# Substitutions in a nanobody designed against a MuDRA-like transposase

The target was a MuDRA-like transposase from *Cucumis melo* var. *makuwa*.

Target sequence: MAHVRMLVRYGGAWDDGRRKYEGGVLKGIVVPKEITHKDLQYELYDLAEVDPTKFDIKIRCIYEIKGEKEAPPFELSNDHDLKFYILSENPLEVPLYYHLSLQATEA

Starting nanobody, numbered sequentially along the chain: QVQLQESGGGLVQAGDSLRLSCAASGRTISNYVMGWFRQAPGKEREFVAASRWRTYYADSVKGRFTISRNNAKNTVYLQMNSLKPEDTAVYYCVAQPRIGVLELLFPEFVEYWGQGTQVTVSS

Predicted starting complex, target first:
């Protein structure tokens, strides 16, 4: 089975300015190259040791864009976004950043 | 430290069912990725199943094997149905904190191994 290595970060904070992710944890993971977006979400929940029924997850990265000093975060929202990420030449140079937030409970 | 002890192996006929158990001690398994590997004679250890917030199976066992756990008994199970001669192997219970279910596909990421239990399926 073909696999891909990814660097992932979580538990820190983004500033509004895009490329400043401060604090948190940096980890490497190894997953199948055909991983789906849904499977990646579960893998990241597992890594952070949180219950996926209680937390929402958002996954982002920053691609380098020629001539742009502060490229905005790119959200990986579906299988297409994830496949685009995996097909890059150097995914280890573009870490994934993910954020977990408690799901809203209707009062 | 986690210690893993498998039981429930034996000699069965093709088409039979068998349930393996894995008793864990030392730590509670509720936060661990738990799984099963197997090793046939002369072959490398291969992934069978893993479980945490979801389950994942090797293609060769999908639909026939079911991993489950009872956290109160600190025990993991492997229900094996429709057994075939190619399922003959030593089965190992495995445990790993702090990785995802899909990373357990690779034996080099396994932190804790059980001693193994033999399953032999005659034709």
């Amino acid at each position: 089975m073909a696999h891909v290595r990814m660097l992932v970060r979580y538990g820190g904070a983004w500033d509004d300015g895009r490329r400043k992710y401060e604090g948190g944890v940096l980890k490497g993971i190894v997953v199948p190259k055909e991983i789906t977006h849904k499977d990646l979400q579960y893998e990241l929940y597992d890594l952070a040791e949180v219950d996926p029924t209680k937390f929402d997850i958002k996954i982002r990265c920053i691609y380098e864009i020629k001539g742009e000093k502060e490229a905005p975060p790119f959200e990986l929202s579906n299988d297409h976004d994830l496949k685009f990420y995996i097909l890059s030449e150097n995914p280890l140079e573009v870490p994934l950043y993910y954020h977990l937030s408690l799901q809203a409970t209707e009062a | 430290q986690v210690q893993l002890q498998e039981s429930g192996g034996g000699l069965v006929q093709a088409g039979d069912s068998l349930r393996l158990s894995c008793a864990a001690s030392g730590r509670t398994i509720s936060n661990y990725v738990m799984g099963w590997f197997r090793q046939a004679p002369g072959k490398e250890r291969e992934f069978v199943a893993a479980s945490r917030w979801r389950t994942y199976y090797a293609d060769s066992v999908k639909g026939r094997f079911t991993i489950s756990r009872n956290n109160a008994k600190n025990t993991v199970y492997l229900q094996m149905n429709s057994l075939k001669p190619e399922d003959t192997a030593v089965y190992y219970c495995v445990a790993q904190p702090r990785i995802g279910v899909l990373e357990l596909l690779f034996p080099e990421f396994v932190e804790y191994w059980g001693q193994g239990t033999q399953v032999t399926v005659s034709s």

All structures and outcomes here were computed, and none has been tested experimentally.

## 1. I99T

The prediction for I99T was that binding went down relative to the starting design. The binder's I99, in CDR3, had only grazed target D46, yet with the smaller, more polar threonine the nanobody could not be placed reliably. So faint a contact did not explain the loss.

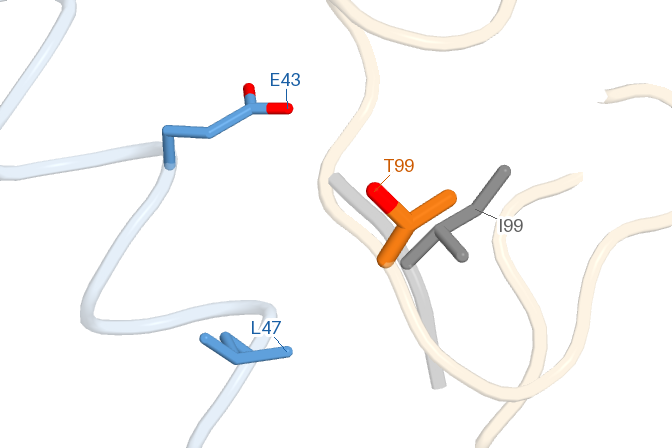
I99T near target E43 and L47, with the old side chain in gray, the new one in orange and target residues in blue. Each close-up shows one of several predicted models, with close polar atoms joined by dashes; the text follows the consensus of the predictions, so the two can differ.

## 2. G100P

The G100P mutant, set against the running best, was a weaker predicted binder. G100 in CDR3 had brushed target E43 and D46, and the mutant had no well-defined binding mode. Proline restricts the backbone and removes its NH, either of which may have disturbed the loop.

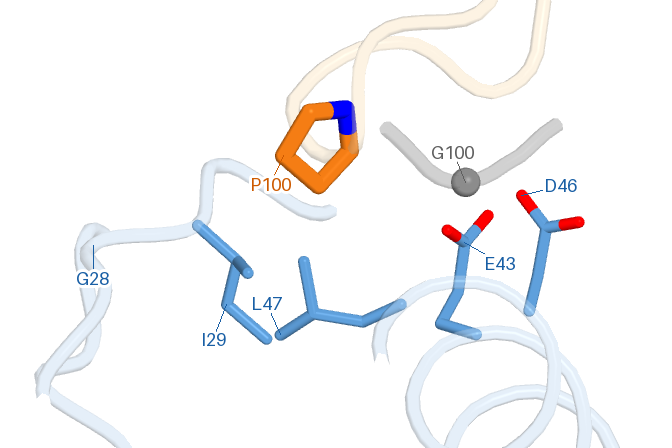
G100P beside target I29, E43, D46 and L47.

## 3. Y56D

Compared with the running best, the binder carrying Y56D lost predicted affinity. Y56 in CDR2 had made only glancing contact with target M1, and the mutant's placement was uncertain. An added carboxylate may have been unwelcome in a loop facing acidic target residues.

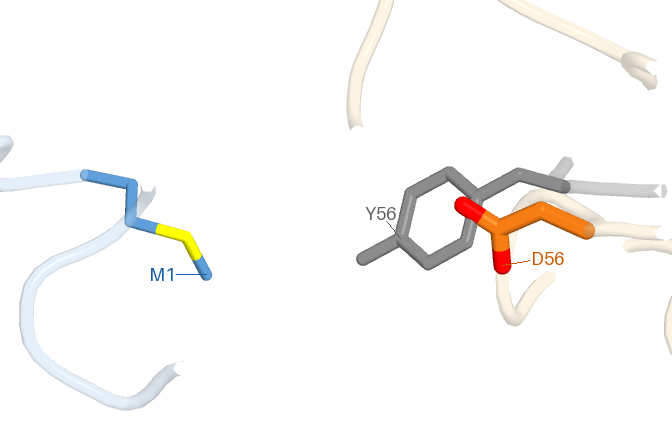
Y56D beside target M1.

## 4. R52N

For R52N, computed binding was down. R52 in CDR2 had rested against target D46 and hydrogen-bonded to its backbone. No convincing complex emerged with asparagine, which is shorter and lacks a charge to complement this acidic patch. The starting design remained the running best.

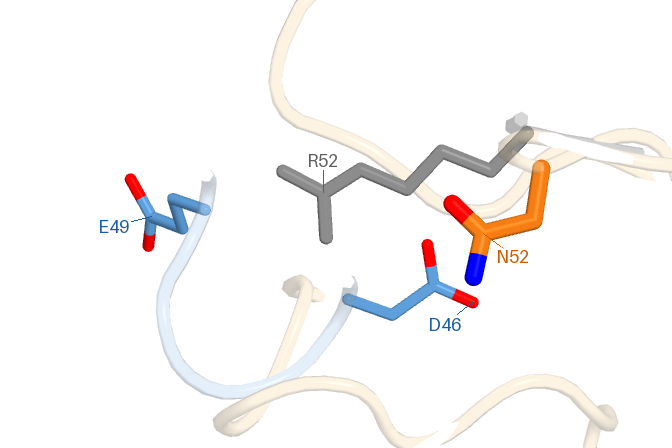
R52N laid onto the earlier design's pose, with target D46 and E49.

## 5. R98G+E103A

Set against the running best, R98G+E103A was a far stronger predicted binder, and both CDR3 substitutions were carried forward. R98 had skimmed target L47 and E49, and G98 lay just as lightly against target K27 and G28. E103 had packed against target I29 and V30 and made hydrogen bonds to V30 and E43, but it also held its negative charge close to that of target E43. A103 shed this charge and formed a backbone-to-backbone hydrogen bond with target V30.

In CDR2, R52 gained a salt bridge to target E49, while W53 gained packing against E49 and a hydrogen bond from its backbone to target D46. The binder gave up R54's salt bridge to target D39 and L102's contact with target I35. Relief of charge repulsion was a plausible cause of the gain, but neither substitution was tested alone.

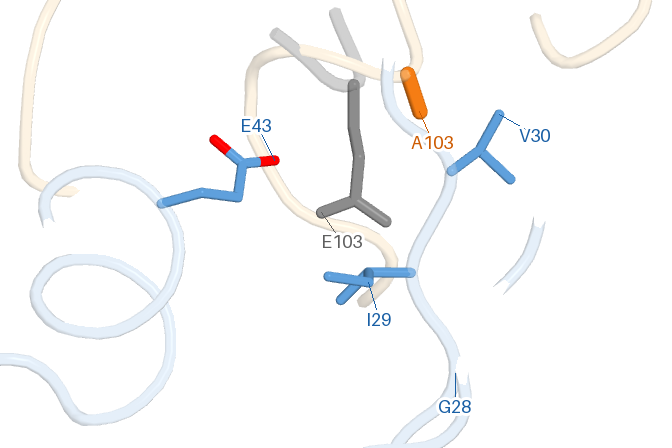
E103A beside target G28, I29, V30 and E43.

## 6. I99S+G100K

Relative to the new running best, I99S+G100K showed a large loss of predicted affinity. The binder's I99 had been packing against target I29, with G100 lightly touching target E43 and D46. The mutant could not be positioned with confidence. Lost hydrophobic contact or the bulk of lysine could have been responsible, despite the nearby acids.

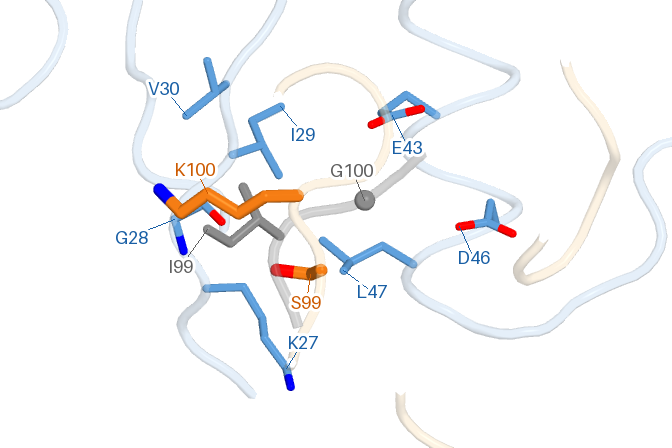
I99S+G100K laid onto the earlier design's pose, with target I29, V30, E43 and D46.

## 7. G100P

The call for G100P on this background was that predicted binding fell sharply. The binder's G100 had still only brushed target E43 and D46, and proline again left the complex unresolved. Glycine's value probably lay in the loop shape it allowed.

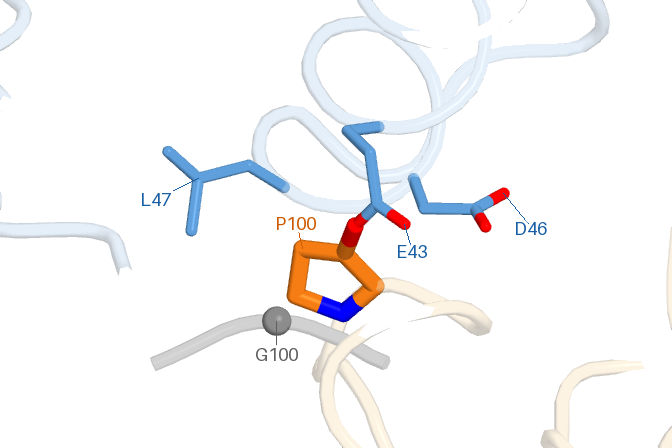
G100P beside target E43, D46 and L47.

## 8. F109K

The F109K mutant was modelled as a far weaker binder than the running best. F109 in CDR3 had lain against the target's strand residues H3 and V30. With lysine there was no dependable pose, suggesting that a flexible, charged side chain could not replace the ring on this surface.

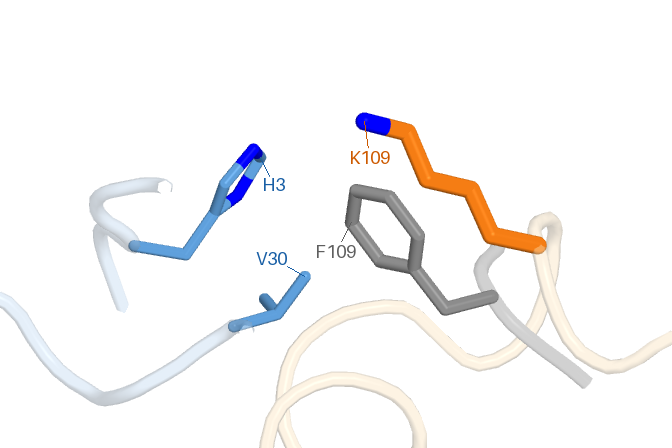
F109K laid onto the earlier design's pose, with target H3 and V30.

## 9. R52G

In comparison to the running best, R52G showed a loss of computed affinity. The binder's arginine had formed salt bridges with target D46 and E49 and a hydrogen bond to the D46 backbone, whereas glycine scarcely reached D46. Binder R54 also lost its hold on D46 and switched its salt bridge from target E43 to D39, while L102 regained target I35. R52 thus seemed to help position CDR2 along the acidic helix.

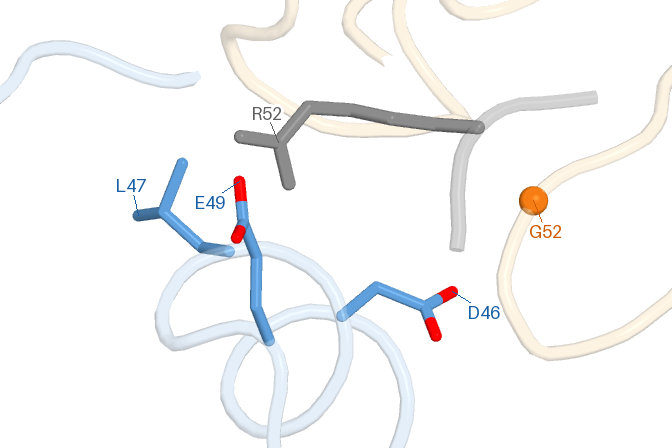
R52G beside target D46, L47 and E49.

## 10. G98S+F106S

With G98S+F106S, predicted binding was down. F106 in CDR3 had covered target M1, A2, H3, V30, V31 and P32, while S106 only grazed H3. Binder position 98 stayed marginal, now near target L47. A new backbone hydrogen bond from I99 to target V30 and packing of L102 against target I35 did not compensate. Loss of the ring was the likelier cause, though the pair did not isolate it.

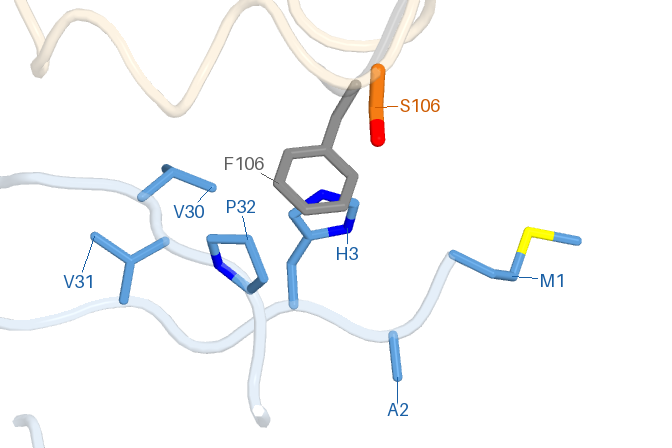
F106S beside target M1, A2, H3, V30, V31 and P32.

## 11. I99T

I99T, set against this running best, was again a weaker predicted binder. The binder's I99 had packed against target I29, but threonine merely skirted target E43 and L47. R52 lost its salt bridge to target D46, R54 its packing there, and V101 its backbone hydrogen bond to target E43, although L105 picked up target M1. The substitution appeared to affect how both loops sat.

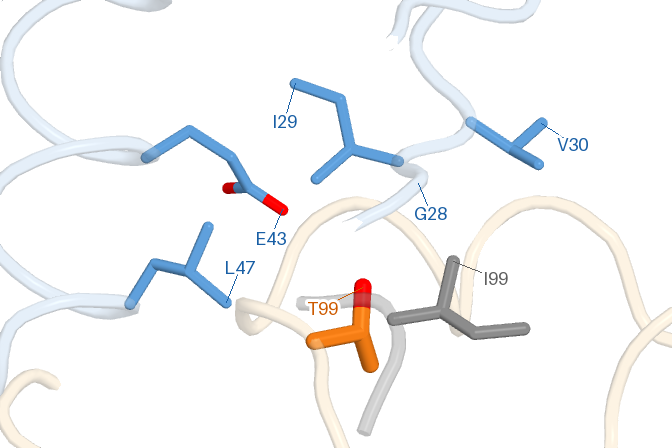
I99T beside target I29, V30, E43 and L47.

## 12. P107E

Compared with the running best, the binder carrying P107E gained predicted affinity, and the substitution was kept. Neither proline nor glutamate at this CDR3 position made steady contact with the target. Elsewhere in the loop, I99 gained a backbone-to-backbone hydrogen bond with target V30, A103 packed against V30, and L105 reached target M1. In CDR2, R52 lost its packing against target D46. The benefit was presumably indirect, perhaps because removing proline let CDR3 settle against the target strand.

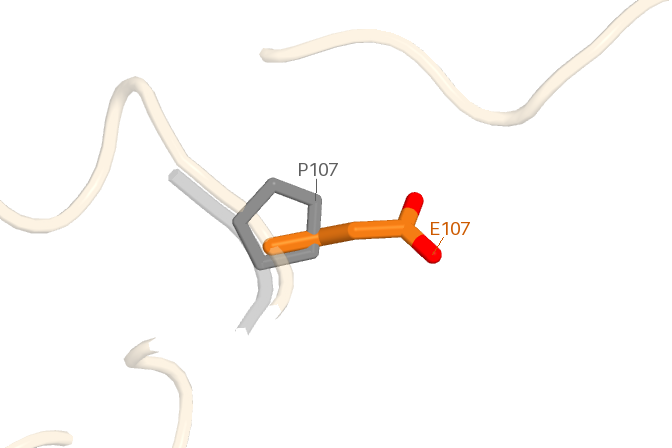
P107E, with no target residue close enough to be drawn.

## 13. G100P

For G100P on the P107E background, computed binding dropped steeply. The binder's G100 had just touched target E43, and the mutant found no reliable placement. Any adjustment of CDR3 had apparently not made proline easier to accommodate here.

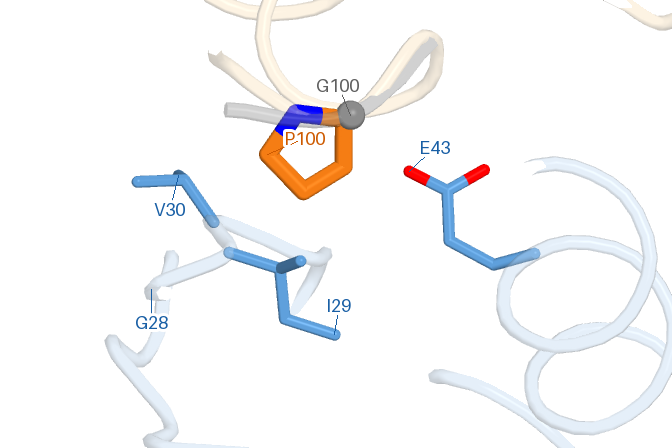
G100P laid onto the earlier design's pose, with target G28, I29, V30 and E43.

## 14. Q96K

The Q96K mutant was predicted to bind far more weakly than the running best. Q96, near the base of CDR3, had no persistent target contact, yet lysine left the binding mode uncertain. The contacts did not explain this, though the glutamine may have supported the loop from within.

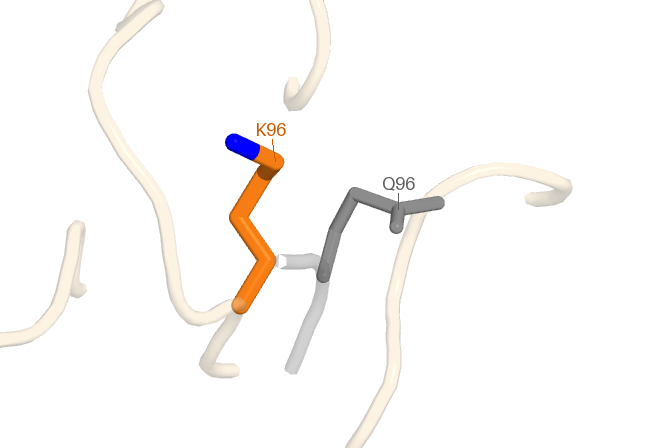
Q96K, with no target residue near enough to show.

## 15. F106P

Relative to the running best, F106P showed a large loss of modelled affinity. The binder's F106 had bridged the target's N-terminal residues and its V30–P32 stretch, and no credible complex emerged with proline. As with the mutant containing F106S, losing the aromatic surface probably hurt, and proline may also have distorted the backbone.

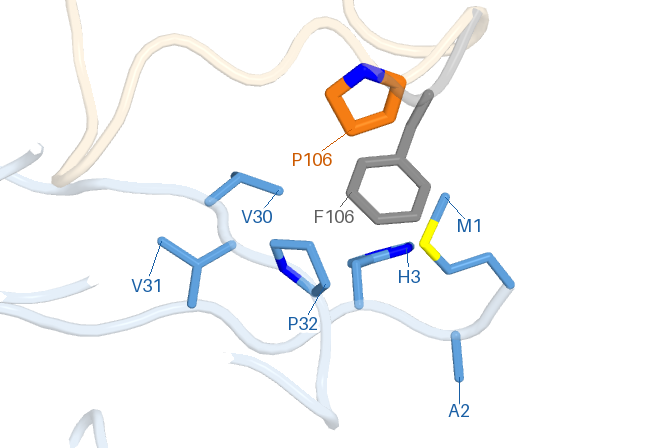
F106P laid onto the earlier design's pose, with target M1 to H3 and V30 to P32.

## 16. W53M+G100P

The prediction for W53M+G100P was that binding went down. In CDR2, M53 kept tryptophan's contacts with target D46 and E49 but lost those with V50 and D51. Binder P100 did find a place this time, against target I29, E43, D46 and L47, and R52 regained packing against D46. However, I99's hydrogen bond and A103's packing with target V30 were lost. Proline could therefore fit, but perhaps at the expense of CDR3's grip on the strand. The loss could not be assigned to either substitution alone.

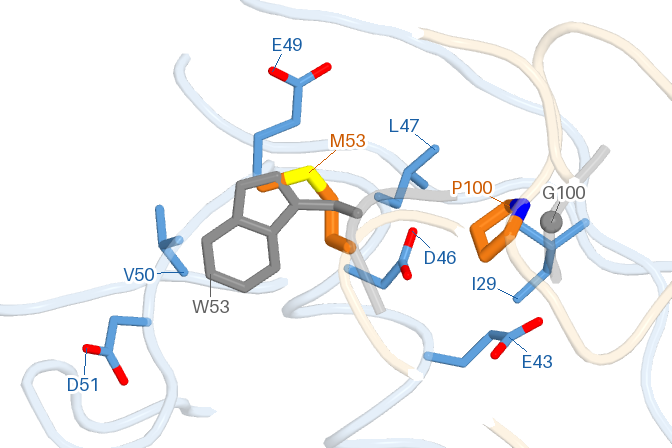
W53M+G100P beside target I29, E43, D46, L47, E49, V50 and D51.

## 17. N31T+G100P

Set against the running best, N31T+G100P was a far weaker predicted binder. N31 in CDR1 had made no lasting target contact, G100 had only brushed target E43, and the mutant could not be placed convincingly. G100P alone had fared similarly, so N31T offered no evident rescue.

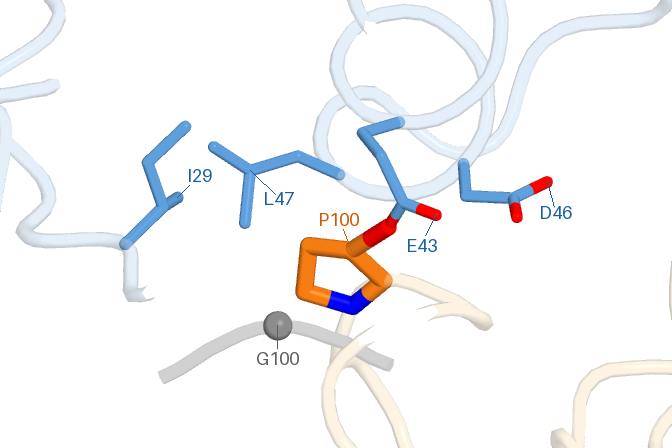
G100P beside target I29, E43, D46 and L47.

## 18. R54H

In comparison to the running best, the binder carrying R54H lost predicted affinity. R54 in CDR2 had packed against target Y42 and D46 and formed a salt bridge with E43. Histidine kept the packing and backbone hydrogen bond with target D46, and added contact with P52 and a hydrogen bond to the V50 backbone. The Y42 and E43 interactions disappeared, as did binder L105's contact with target M1. Arginine's reach and charge seemed worth more than the replacements.

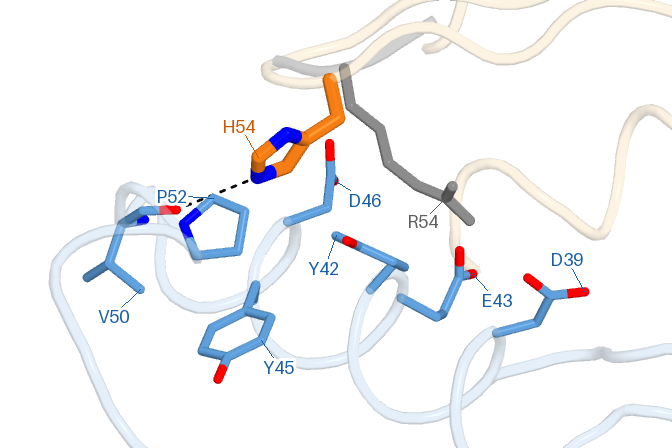
R54H beside target Y42, E43, D46, V50 and P52.

## 19. I99V

For I99V, predicted binding was down by a wide margin. The binder's I99 had shared a backbone hydrogen bond with target V30, which valine could in principle also make, yet the mutant had no trustworthy pose. The contacts did not account for so large an effect. Together with the threonine mutants, it suggested that isoleucine's particular shape helped to seat the loop.

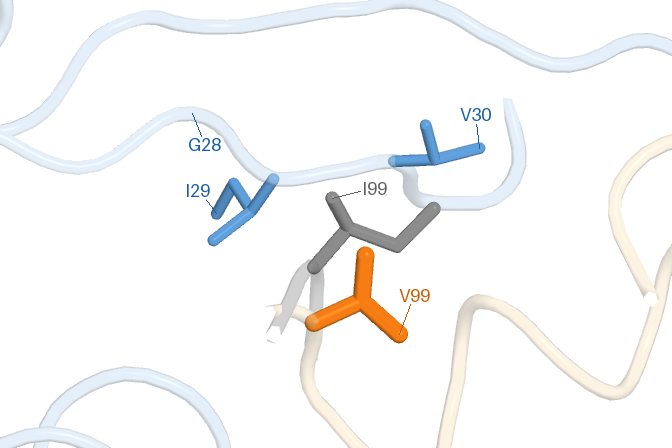
I99V laid onto the earlier design's pose, with target G28, I29 and V30.

## What the target wants from a binder

The best design overall was R98G+E103A+P107E. It was predicted to bind far better than the start, with moderate confidence in the modelled interface.

Final sequence: QVQLQESGGGLVQAGDSLRLSCAASGRTISNYVMGWFRQAPGKEREFVAASRWRTYYADSVKGRFTISRNNAKNTVYLQMNSLKPEDTAVYYCVAQPGIGVLALLFEEFVEYWGQGTQVTVSS

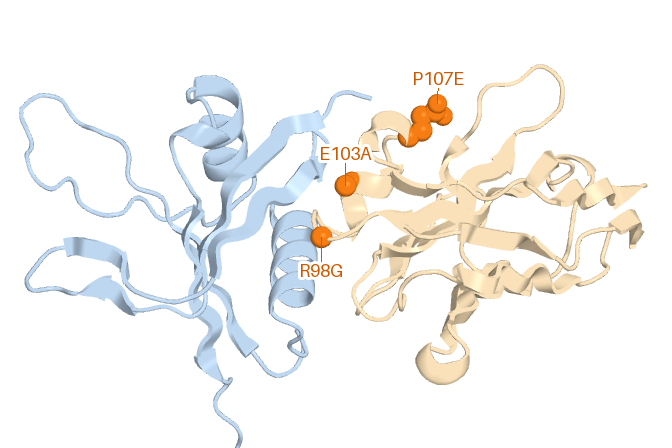
The final complex, with the target in pale blue, the binder in pale orange and the side chains that differ from the start as orange spheres.

The predictions favored long, positively charged side chains at binder positions 52 and 54, facing the target's acidic E43, D46 and E49. Between them, the large ring of W53 extended onto the target's E49–D51 loop.

In CDR3, they favored backbone hydrogen bonds from I99 and A103 to target V30, and from V101 and L102 to target E43. Hydrophobic side chains completed the interface: L102 and L105 lay against target P32, while the aromatic F106 and F109 covered the surface around target H3 and V30. Isoleucine was preferred at binder position 99, glycine at 100 and glutamine at 96. The small G98 and A103 were favored as a pair, and glutamate outperformed proline at 107 without steadily touching the target.

The predictions argued against shortening the CDR2 arginines, replacing the interface aromatics or putting proline at 100. Less directly, they also argued against holding a binder carboxylate close to target E43. Positions with little or no target contact were not safe to change by default, probably because they shaped the loops that made the contacts.